# Side-chain changes in a minibinder against a Chryseobacterium lipoprotein

The target is a lipoprotein from Chryseobacterium.

Target sequence: MKISGAFLIMMIVLFSCKKEDQGSYYGDYFWIYTYGYPRMEFFEAAEGISEKWKIKYHAVSGCMIDQKMRNTVDAKNKKTYAAIENKLGKSWREKYNRDIDHFMMKKVDVMDVLITNKLFREELKKHYIEIDNVDKDVFELSDEGDFRVIVYNNDLKYENKECLRLAVNTKNRTVNLIQ

Starting binder sequence: SSESFEELYRRVEAAFQRFRENPASREPRRKLAFLLEKLLKMKRRLRDPEEVRMAKELADEVLAALRQ

The two are predicted to dock like this:
């Protein structure tokens, strides 16, 4: 019976594929290390699309950064980028960068839906929030036009006192409360 | 360099006029909504009571127009 040798070789190949290096992947996110924070606009967009892309950033701070440490971090990031490409395809970075570039205008579209929505106005009134004290974190979701929005009173944001959680769809212009 | 209140106020006024000229167009609306948010954020930081009043009055007009 000659099946045993071919089967054993196939099993070895399958096990090798399961040990593929994913770079820095934990908590359901790929993690890219940066030397400090990127530009404020980039950081906001990257956080805003992190749920859609499963990519997050970790600033390397408070460390002595010599050339050996930099080389180690850069090598780790290279493996992470390769793992993302394996999962999402070779064109992923172009699409990701397009989403980064478009995120600010998507936030504007979300604000436009909110300011024309009766439920949102009523909830602001209920929580005694004036429109100019609204602060929000906007997260783009996988389904087109879907956003999760966390609304804060600007005076209370640093006390971690969110006021509203909303599901917003910019294609059909809907707003719903999330528990 | 950072934008002054006078500069932002003028930009909001110009975008508001372009929106009123073509209220069905998406681009003027997006530009106006973007600048409105900037105006509201600047209003939090203004110290001159006249500038605060001007910002509030313009923001209220823009909000009313966007809600129509």
């Amino acid at each position: 019976m000659k099946i045993s040798g071919a089967f054993l070789i196939m099993m070895i190949v399958l096990f090798s594929c399961k040990k593929e290096d994913q770079g820095s992947y934990y908590g359901d996110y790929f993690w890219i290390y940066t030397y400090g924070y990127p530009r404020m606009e980039f950081f906001e967009a990257a956080e805003g699309i992190s749920e859609k892309w499963k990519i997050k950033y970790h600033a390397v701070s408070g460390c002595m950064i010599d050339q050996k440490m930099r080389n180690t971090v850069d090598a780790k990031n290279k493996k992470t980028y390769a793992a993302i490409e394996n999962k999402l395809g070779k064109s992923w970075r172009e699409k990701y960068n397009r989403d980064i570039d478009h995120f600010m205008m998507k936030k504007v579209d979300v604000m436009d839906v909110l300011i024309t929505n009766k439920l949102f106005r009523e909830e602001l009134k209920k929580h005694y929030i004036e429109i100019d004290n609204v602060d929000k974190d906007v997260f783009e979701l996988s389904d087109e036009g879907d956003f999760r929005v966390i609304v804060y009173n600007n005076d209370l944001k640093y006390e971690n006192k969110e006021c509203l959680r909303l599901a917003v769809n910019t294609k059909n212009r809907t707003v719903n409360l999330i528990q | 360099s950072s934008e002054s209140f006078e500069e932002l106020y003028r930009r909001v006024e110009a975008a508001f006029q372009r929106f009123r000229e073509n209220p069905a167009s998406r681009e003027p609306r997006r530009k106006l909504a973007f600048l409105l948010e900037k105006l509201l954020k600047m209003k939090r930081r203004l110290r001159d009571p006249e500038e605060v009043r001007m910002a509030k009055e313009l923001a209220d007009e823009v909000l009313a127009a966007l809600r129509q």

All structures and effects on binding described here are computed predictions, with none measured by experiment.

Round 1. The mutation A33I enlarges an alanine in the binder's second helix that only grazes target V108. In predicted binding, the variant far outperforms the starting design, and it becomes the current lead. The isoleucine rests against target V108, M111, D112 and I115, which lie along one helix. The likely reason for the gain is that its branched side chain covers a largely nonpolar patch that a lone methyl group can hardly reach.

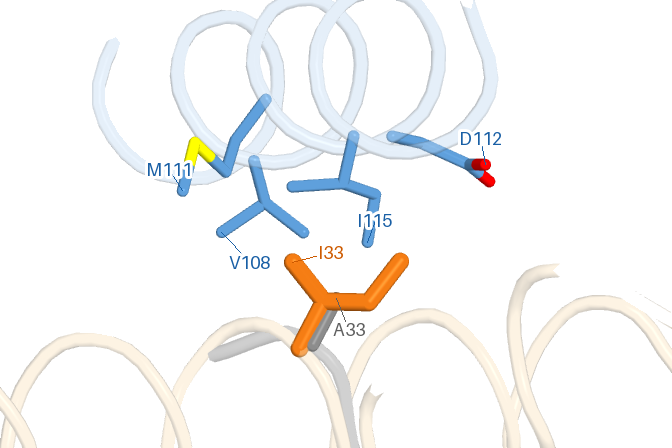
A33I is shown with target V108, M111, D112 and I115, with the old side chain in gray, the new one in orange and the target residues in blue. Each close-up shows one of several predicted models, with close polar atoms joined by dashes; some don't hold up in repeat predictions, and the text doesn't count them.

Round 2. K43E reverses the charge of a second-helix lysine that forms a salt bridge with target D132, and L63V shortens a third-helix leucine that touches target I115 and I131. Their predicted effect is to leave binding about as it is, so the current lead stays. Binder E43 now places a negative charge near target D132. Binder V63 keeps its contact with target I131, but both it and binder I33 lose target I115. These apparent losses do not explain the tie, though they suggest that the salt bridge is dispensable.

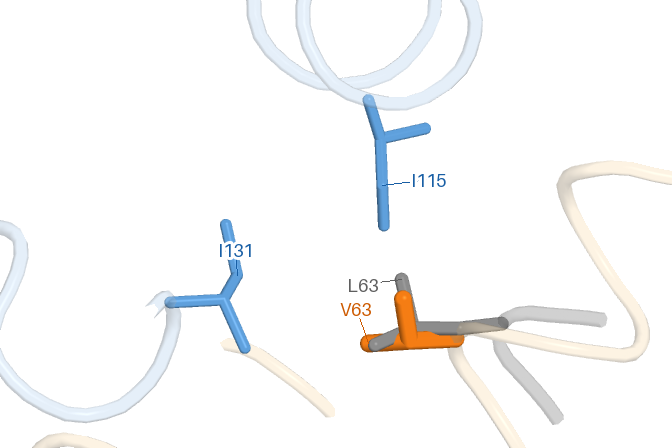
L63V is shown with target I115 and I131.

Round 3. I33R puts arginine in place of the isoleucine that lies against target V108, M111, D112 and I115. Against the current lead, it likely loses on binding by a wide margin, and it is discarded. The variant cannot be placed reliably on the target, so its contacts are unknown. Although target D112 offers an opposite charge, burying a long, charged side chain among the other three residues probably costs too much.

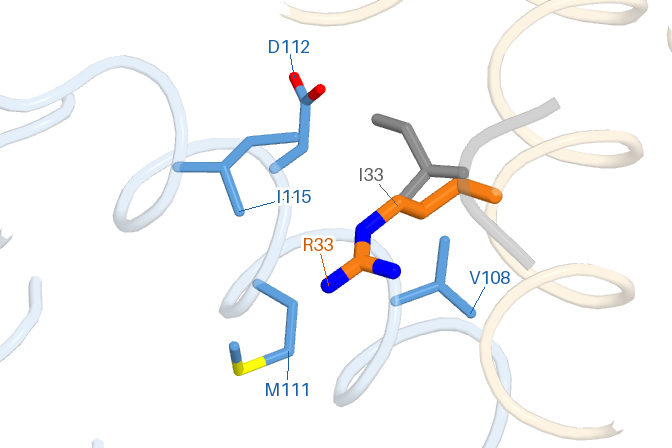
I33R is shown with target V108, M111, D112 and I115.

Round 4. R26M and R44F make two arginines of the second helix nonpolar. Binder R26 forms a salt bridge with target D109, while binder R44 pairs with target D135, hydrogen-bonds to the backbone of target V134 and touches target N154. The variant is predicted to underperform the current lead severely and is set aside. No dependable bound arrangement emerges. Neither new side chain can form a salt bridge, which may explain the loss, but the share due to each mutation is unknown.

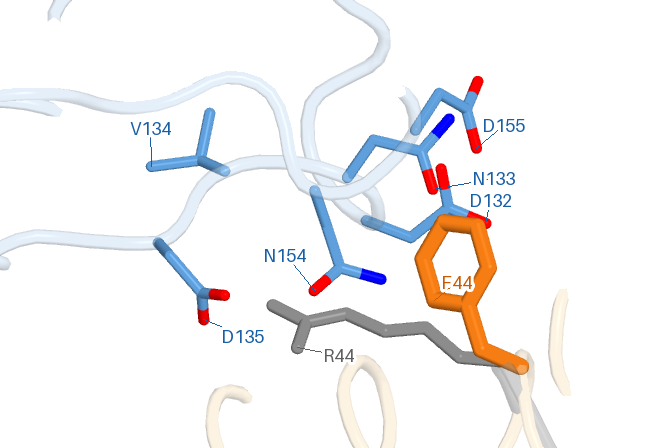
R44F is shown with target D132, N133, V134, D135, N154 and D155, with the variant laid onto the earlier design's pose.

Round 5. E37M replaces a second-helix glutamate that touches target M111 and forms a salt bridge with target K136. Alongside it, R44K replaces the arginine that meets target V134, D135 and N154. The predicted effect is to strengthen binding, and the variant becomes the current lead, carrying both mutations along with A33I. Binder M37 gives up the salt bridge and lies against target M104, K107, V108 and M111. Binder K44 keeps the bonds to target V134 and D135 but loses N154, and binder R67 loses a hydrogen bond to the backbone of target I115. Broader nonpolar packing by methionine is a plausible source of the gain, although neither mutation is tested alone.

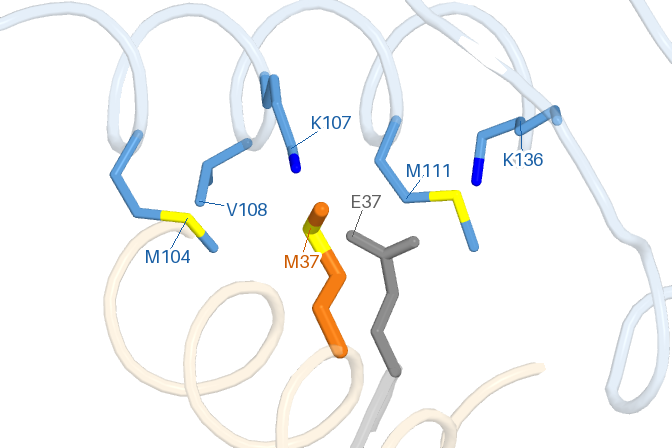
E37M is shown with target M104, K107, V108, M111 and K136.

Round 6. R29N changes a second-helix arginine that lies against target D112 and forms a salt bridge with it, while also sitting near the positive target R173. Against the current lead, it likely ties on binding and is not kept. The short asparagine only brushes target D112. Removing the charge takes away both an attraction and a repulsion, which may roughly cancel.

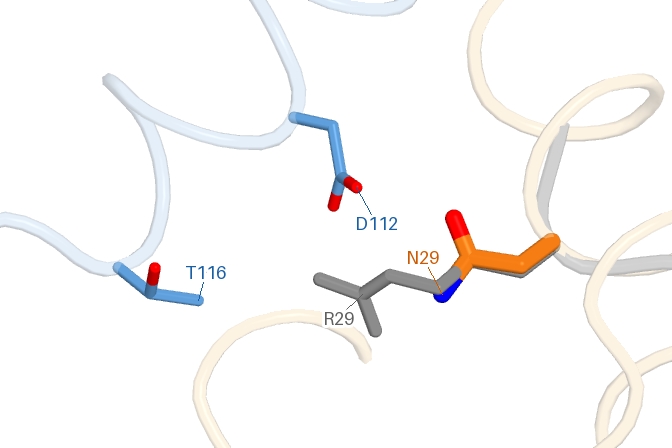
R29N is shown with target D112 and T116.

Round 7. L66M and R67L alter neighbors near the end of the third helix. Both original residues touch target I115, and the arginine also lies near the like charge of target R121. The variant's predicted binding parallels that of the current lead, which stays. Binder M66 still meets target I115, binder L67 rests on target T116 and R121, and binder L63 loses target I131. One set of peripheral contacts seems to be traded for another of similar worth.

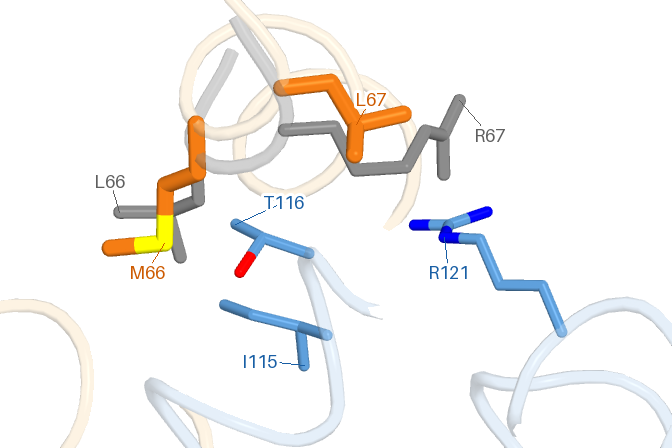
R67L and L66M are shown with target I115, T116 and R121.

Round 8. R29Q substitutes glutamine for the arginine that pairs with target D112 near target R173. Its computed effect is to leave binding much the same, and the current lead is retained. The glutamine forms a hydrogen bond with target D112. Since asparagine does about as well with hardly any contact, this bond probably adds little.

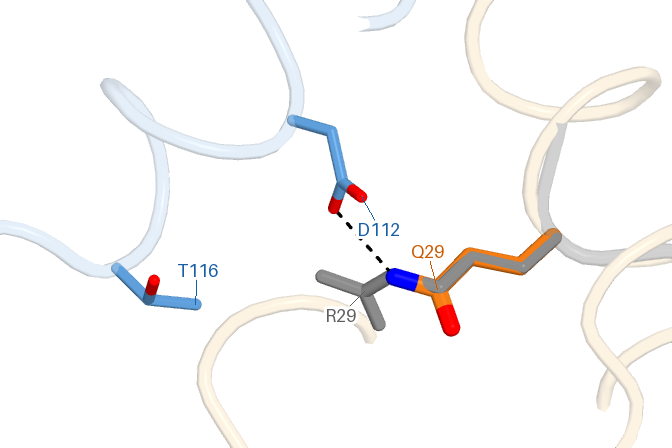
R29Q is shown with target D112 and T116.

Round 9. D60N neutralizes a third-helix aspartate that sits close to the negative target D132. The variant likely ties with the current lead on binding and is not adopted. Binder N60 settles against target D132, and binder K43 gains a hydrogen bond to that residue's backbone. These changes look favorable yet bring no clear benefit, perhaps because water and nearby lysines already soften the repulsion.

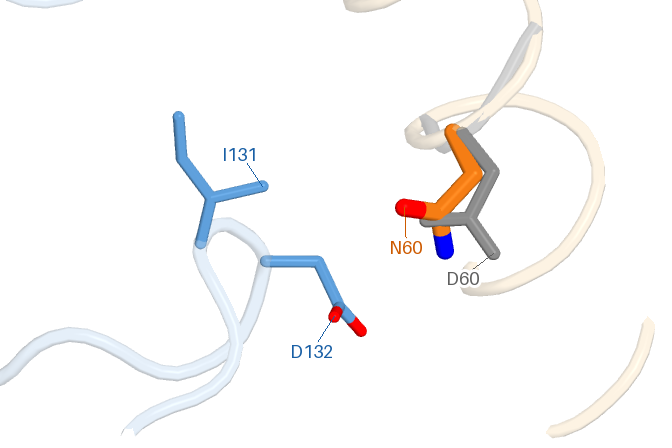
D60N is shown with target I131 and D132.

Round 10. R30K changes a second-helix arginine that touches target M105 and pairs with target D109, while R67I changes the arginine beside target I115 and R121. Predicted binding is on a par with the current lead, so neither mutation is carried forward. Binder K30 preserves both contacts, and binder I67 lies against target I115 and R121. Elsewhere, binder R29 is no longer close to target R173, and binder K44 loses its hydrogen bond to target V134. Lysine appears to serve as well as arginine at position 30, and position 67 again seems not to need a charge.

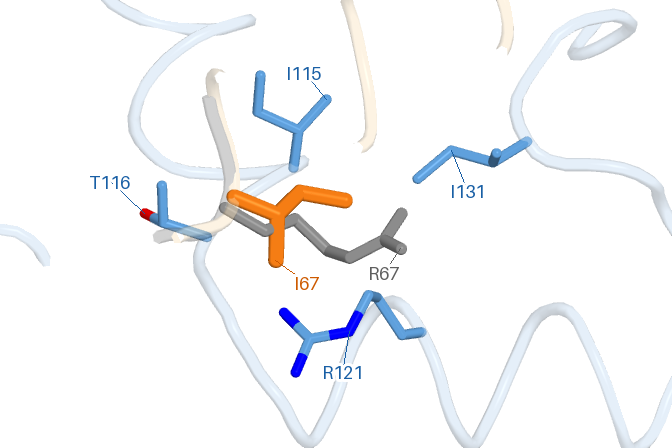
R67I is shown with target I115, T116, R121 and I131.

Round 11. L40Q makes a second-helix leucine polar where it touches target D132, and D60L makes the binder aspartate near that same residue nonpolar. Together they are predicted to leave binding essentially unchanged, and the current lead stays. Binder Q40 and K43 hydrogen-bond to the backbone of target D132, binder L60 rests against it, and binder K44 loses its bond to target V134. This target loop seems to accept either polar or nonpolar neutral neighbors, though the two mutations could also offset each other.

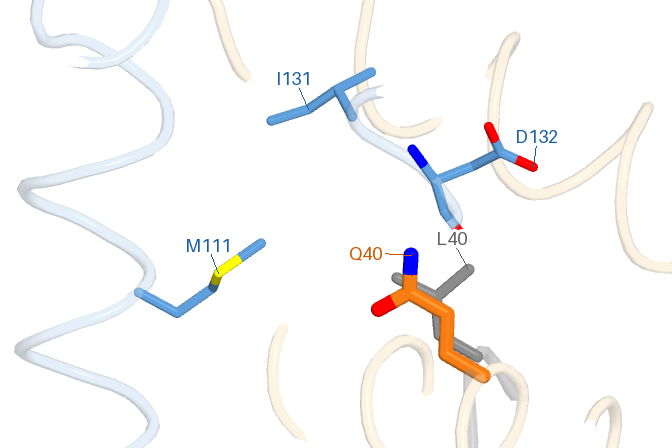
L40Q is shown with target M111, I131 and D132.

Round 12. R29V removes the arginine paired with target D112, and M37A cuts back the methionine that spans target M104, K107, V108 and M111. Against the current lead, the pair likely loses heavily on binding and is dropped. The binder takes up a different pose, in which its V29 has no lasting contact and its A37 meets target M111 and D112. Because position 29 tolerates two other replacements, lost methionine packing is the likelier cause. Valine is a relatively poor helix former, however, and may contribute.

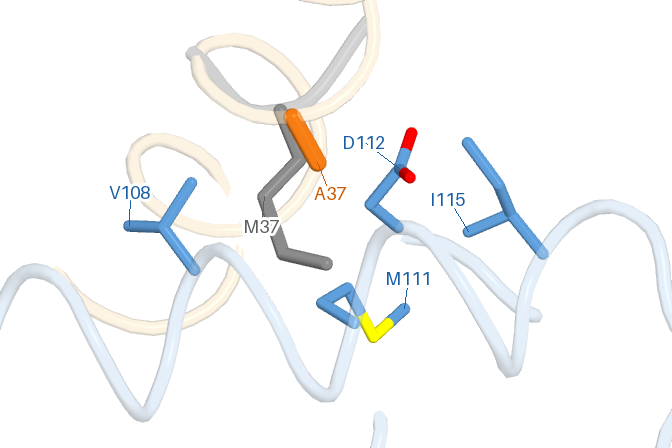
M37A is shown with target V108, M111, D112 and I115, with the old binder laid onto the new pose.

Round 13. K41N replaces a second-helix lysine that forms a salt bridge with target E44. The variant's modelled binding parallels that of the current lead, and the lysine is kept. Binder N41 makes no consistent contact, binder M37 loses target M104, and binder K44 loses its hydrogen bond to target V134. The salt bridge probably contributes little, as is common for ion pairs exposed to water.

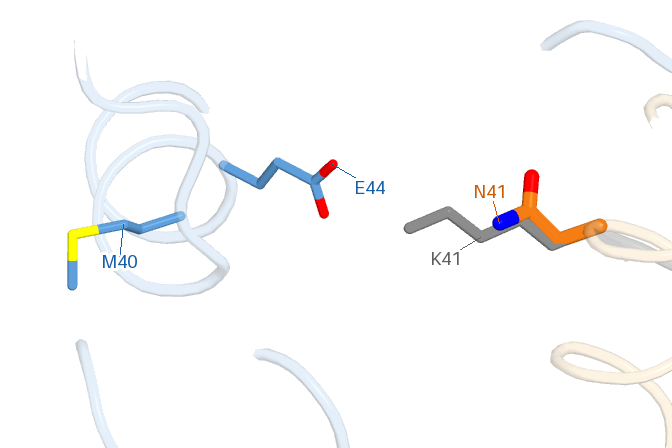
K41N is shown with target M40 and E44.

Round 14. M37L changes the methionine lying against target M104, K107, V108 and M111, and R67A trims the arginine that touches target I115 near R121. The expected effect is to leave binding about where it is, so the current lead stands. Binder L37 keeps all of the methionine's partners except target K107. Binder A67 only skims target I115 and T116, and binder K44 loses its bond to target V134. Leucine seems large enough to cover the nonpolar patch, while position 67 appears to need little bulk.

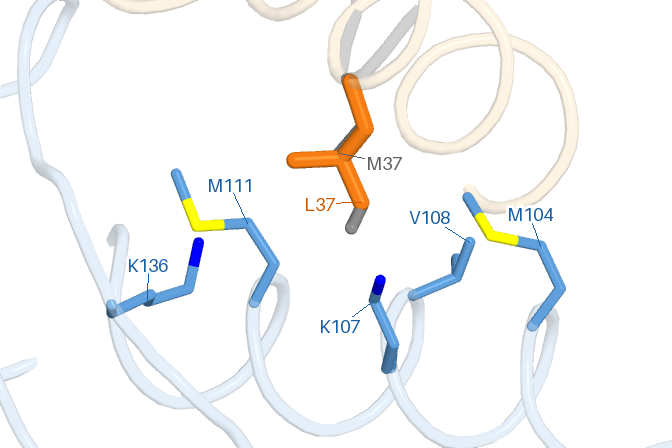
M37L is shown with target M104, K107, V108, M111 and K136.

Round 15. F34V shrinks a second-helix phenylalanine that rests on target M104 and V108, and L40E puts an acid in place of the leucine touching target D132. In predicted binding the variant falls far below the current lead, and it is rejected. The binder shifts, with its V34 touching only target V108 and its E40 lying against target D132. Binder I33 loses target M111, and binder M37 loses target M104 and K107, while binder R30, K44 and R67 gain contacts with target V108, D132 and T116, respectively. Reduced bulk at position 34, an acid pressed against another acid, or both may disturb the central packing.

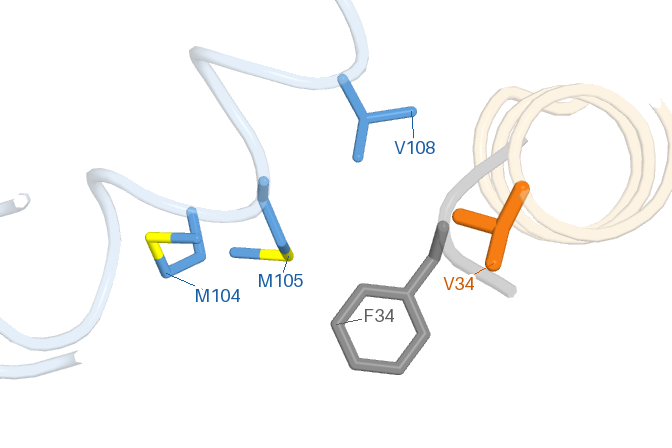
F34V is shown with target M104, M105 and V108.

Round 16. L63V, this time alone, shortens the leucine that touches target I115 and I131. Its predicted binding roughly matches that of the current lead, which is retained. The valine keeps only target I131. Binder R67 gains a hydrogen bond to the backbone of target I115, and binder K44 loses its own to target V134. As in round 2, a smaller nonpolar side chain appears sufficient here.

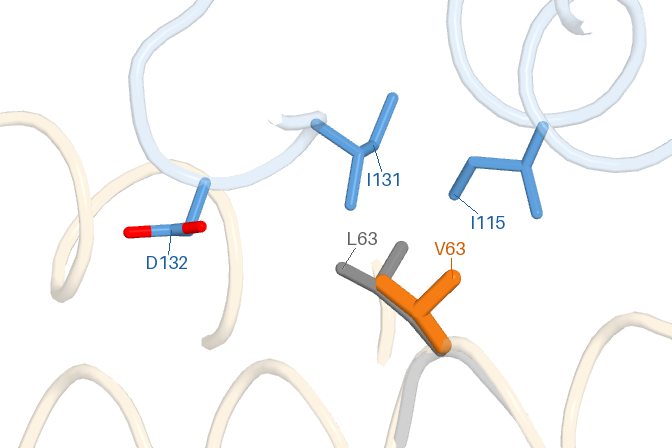
L63V is shown with target I115, I131 and D132.

Round 17. F34M exchanges the aromatic ring on target M104 and V108 for a flexible nonpolar chain. The predicted effect on binding is negligible, and the current lead stays. Binder M34 touches target V108, while neither it nor binder M37 reaches target M104. An aromatic ring therefore seems unnecessary, and the loss of target M104 alone is unlikely to explain round 15.

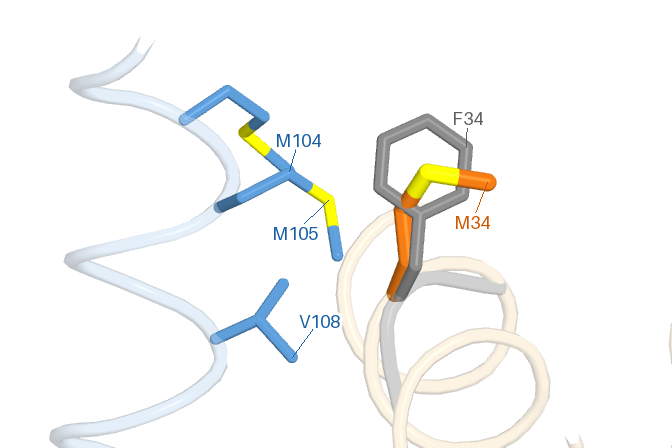
F34M is shown with target M104, M105 and V108.

The best design of the series is the variant from round 5, which carries A33I, E37M and R44K. It is predicted to bind far better than the starting design, and its interface is modelled with confidence.

Final binder sequence: SSESFEELYRRVEAAFQRFRENPASREPRRKLIFLLMKLLKMKKRLRDPEEVRMAKELADEVLAALRQ

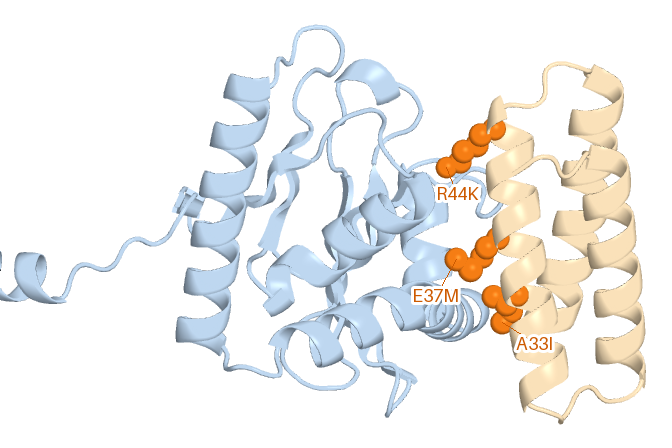
The whole final complex is shown with the target in pale blue, the binder in pale orange and the side chains that differ from the start as orange spheres.

Above all, the predictions favor a binder that covers the target's helical face at V108, M111 and I115 with sizable nonpolar side chains. Isoleucine at binder position 33 has the clearest support, since it alone gives a large predicted gain over alanine. Beside it, methionine or leucine suits position 37, and phenylalanine or methionine suits position 34. The third helix adds more forgiving nonpolar contacts, with leucine or valine at position 63 and leucine or methionine at position 66.

Around this center, the favored designs keep positive side chains at binder positions 30 and 44, facing target D109 and D135, and retain binder R26, although the need for each charge is not tested separately. Binder positions 29, 41, 43, 60 and 67 accept changes of charge with little predicted effect, so a salt bridge seen in a model is not necessarily an important one. The predictions argue directly against arginine at binder position 33. They also disfavor three paired changes whose parts remain unresolved: nonpolar residues at both 26 and 44, valine at 29 with alanine at 37, and valine at 34 with glutamate at 40.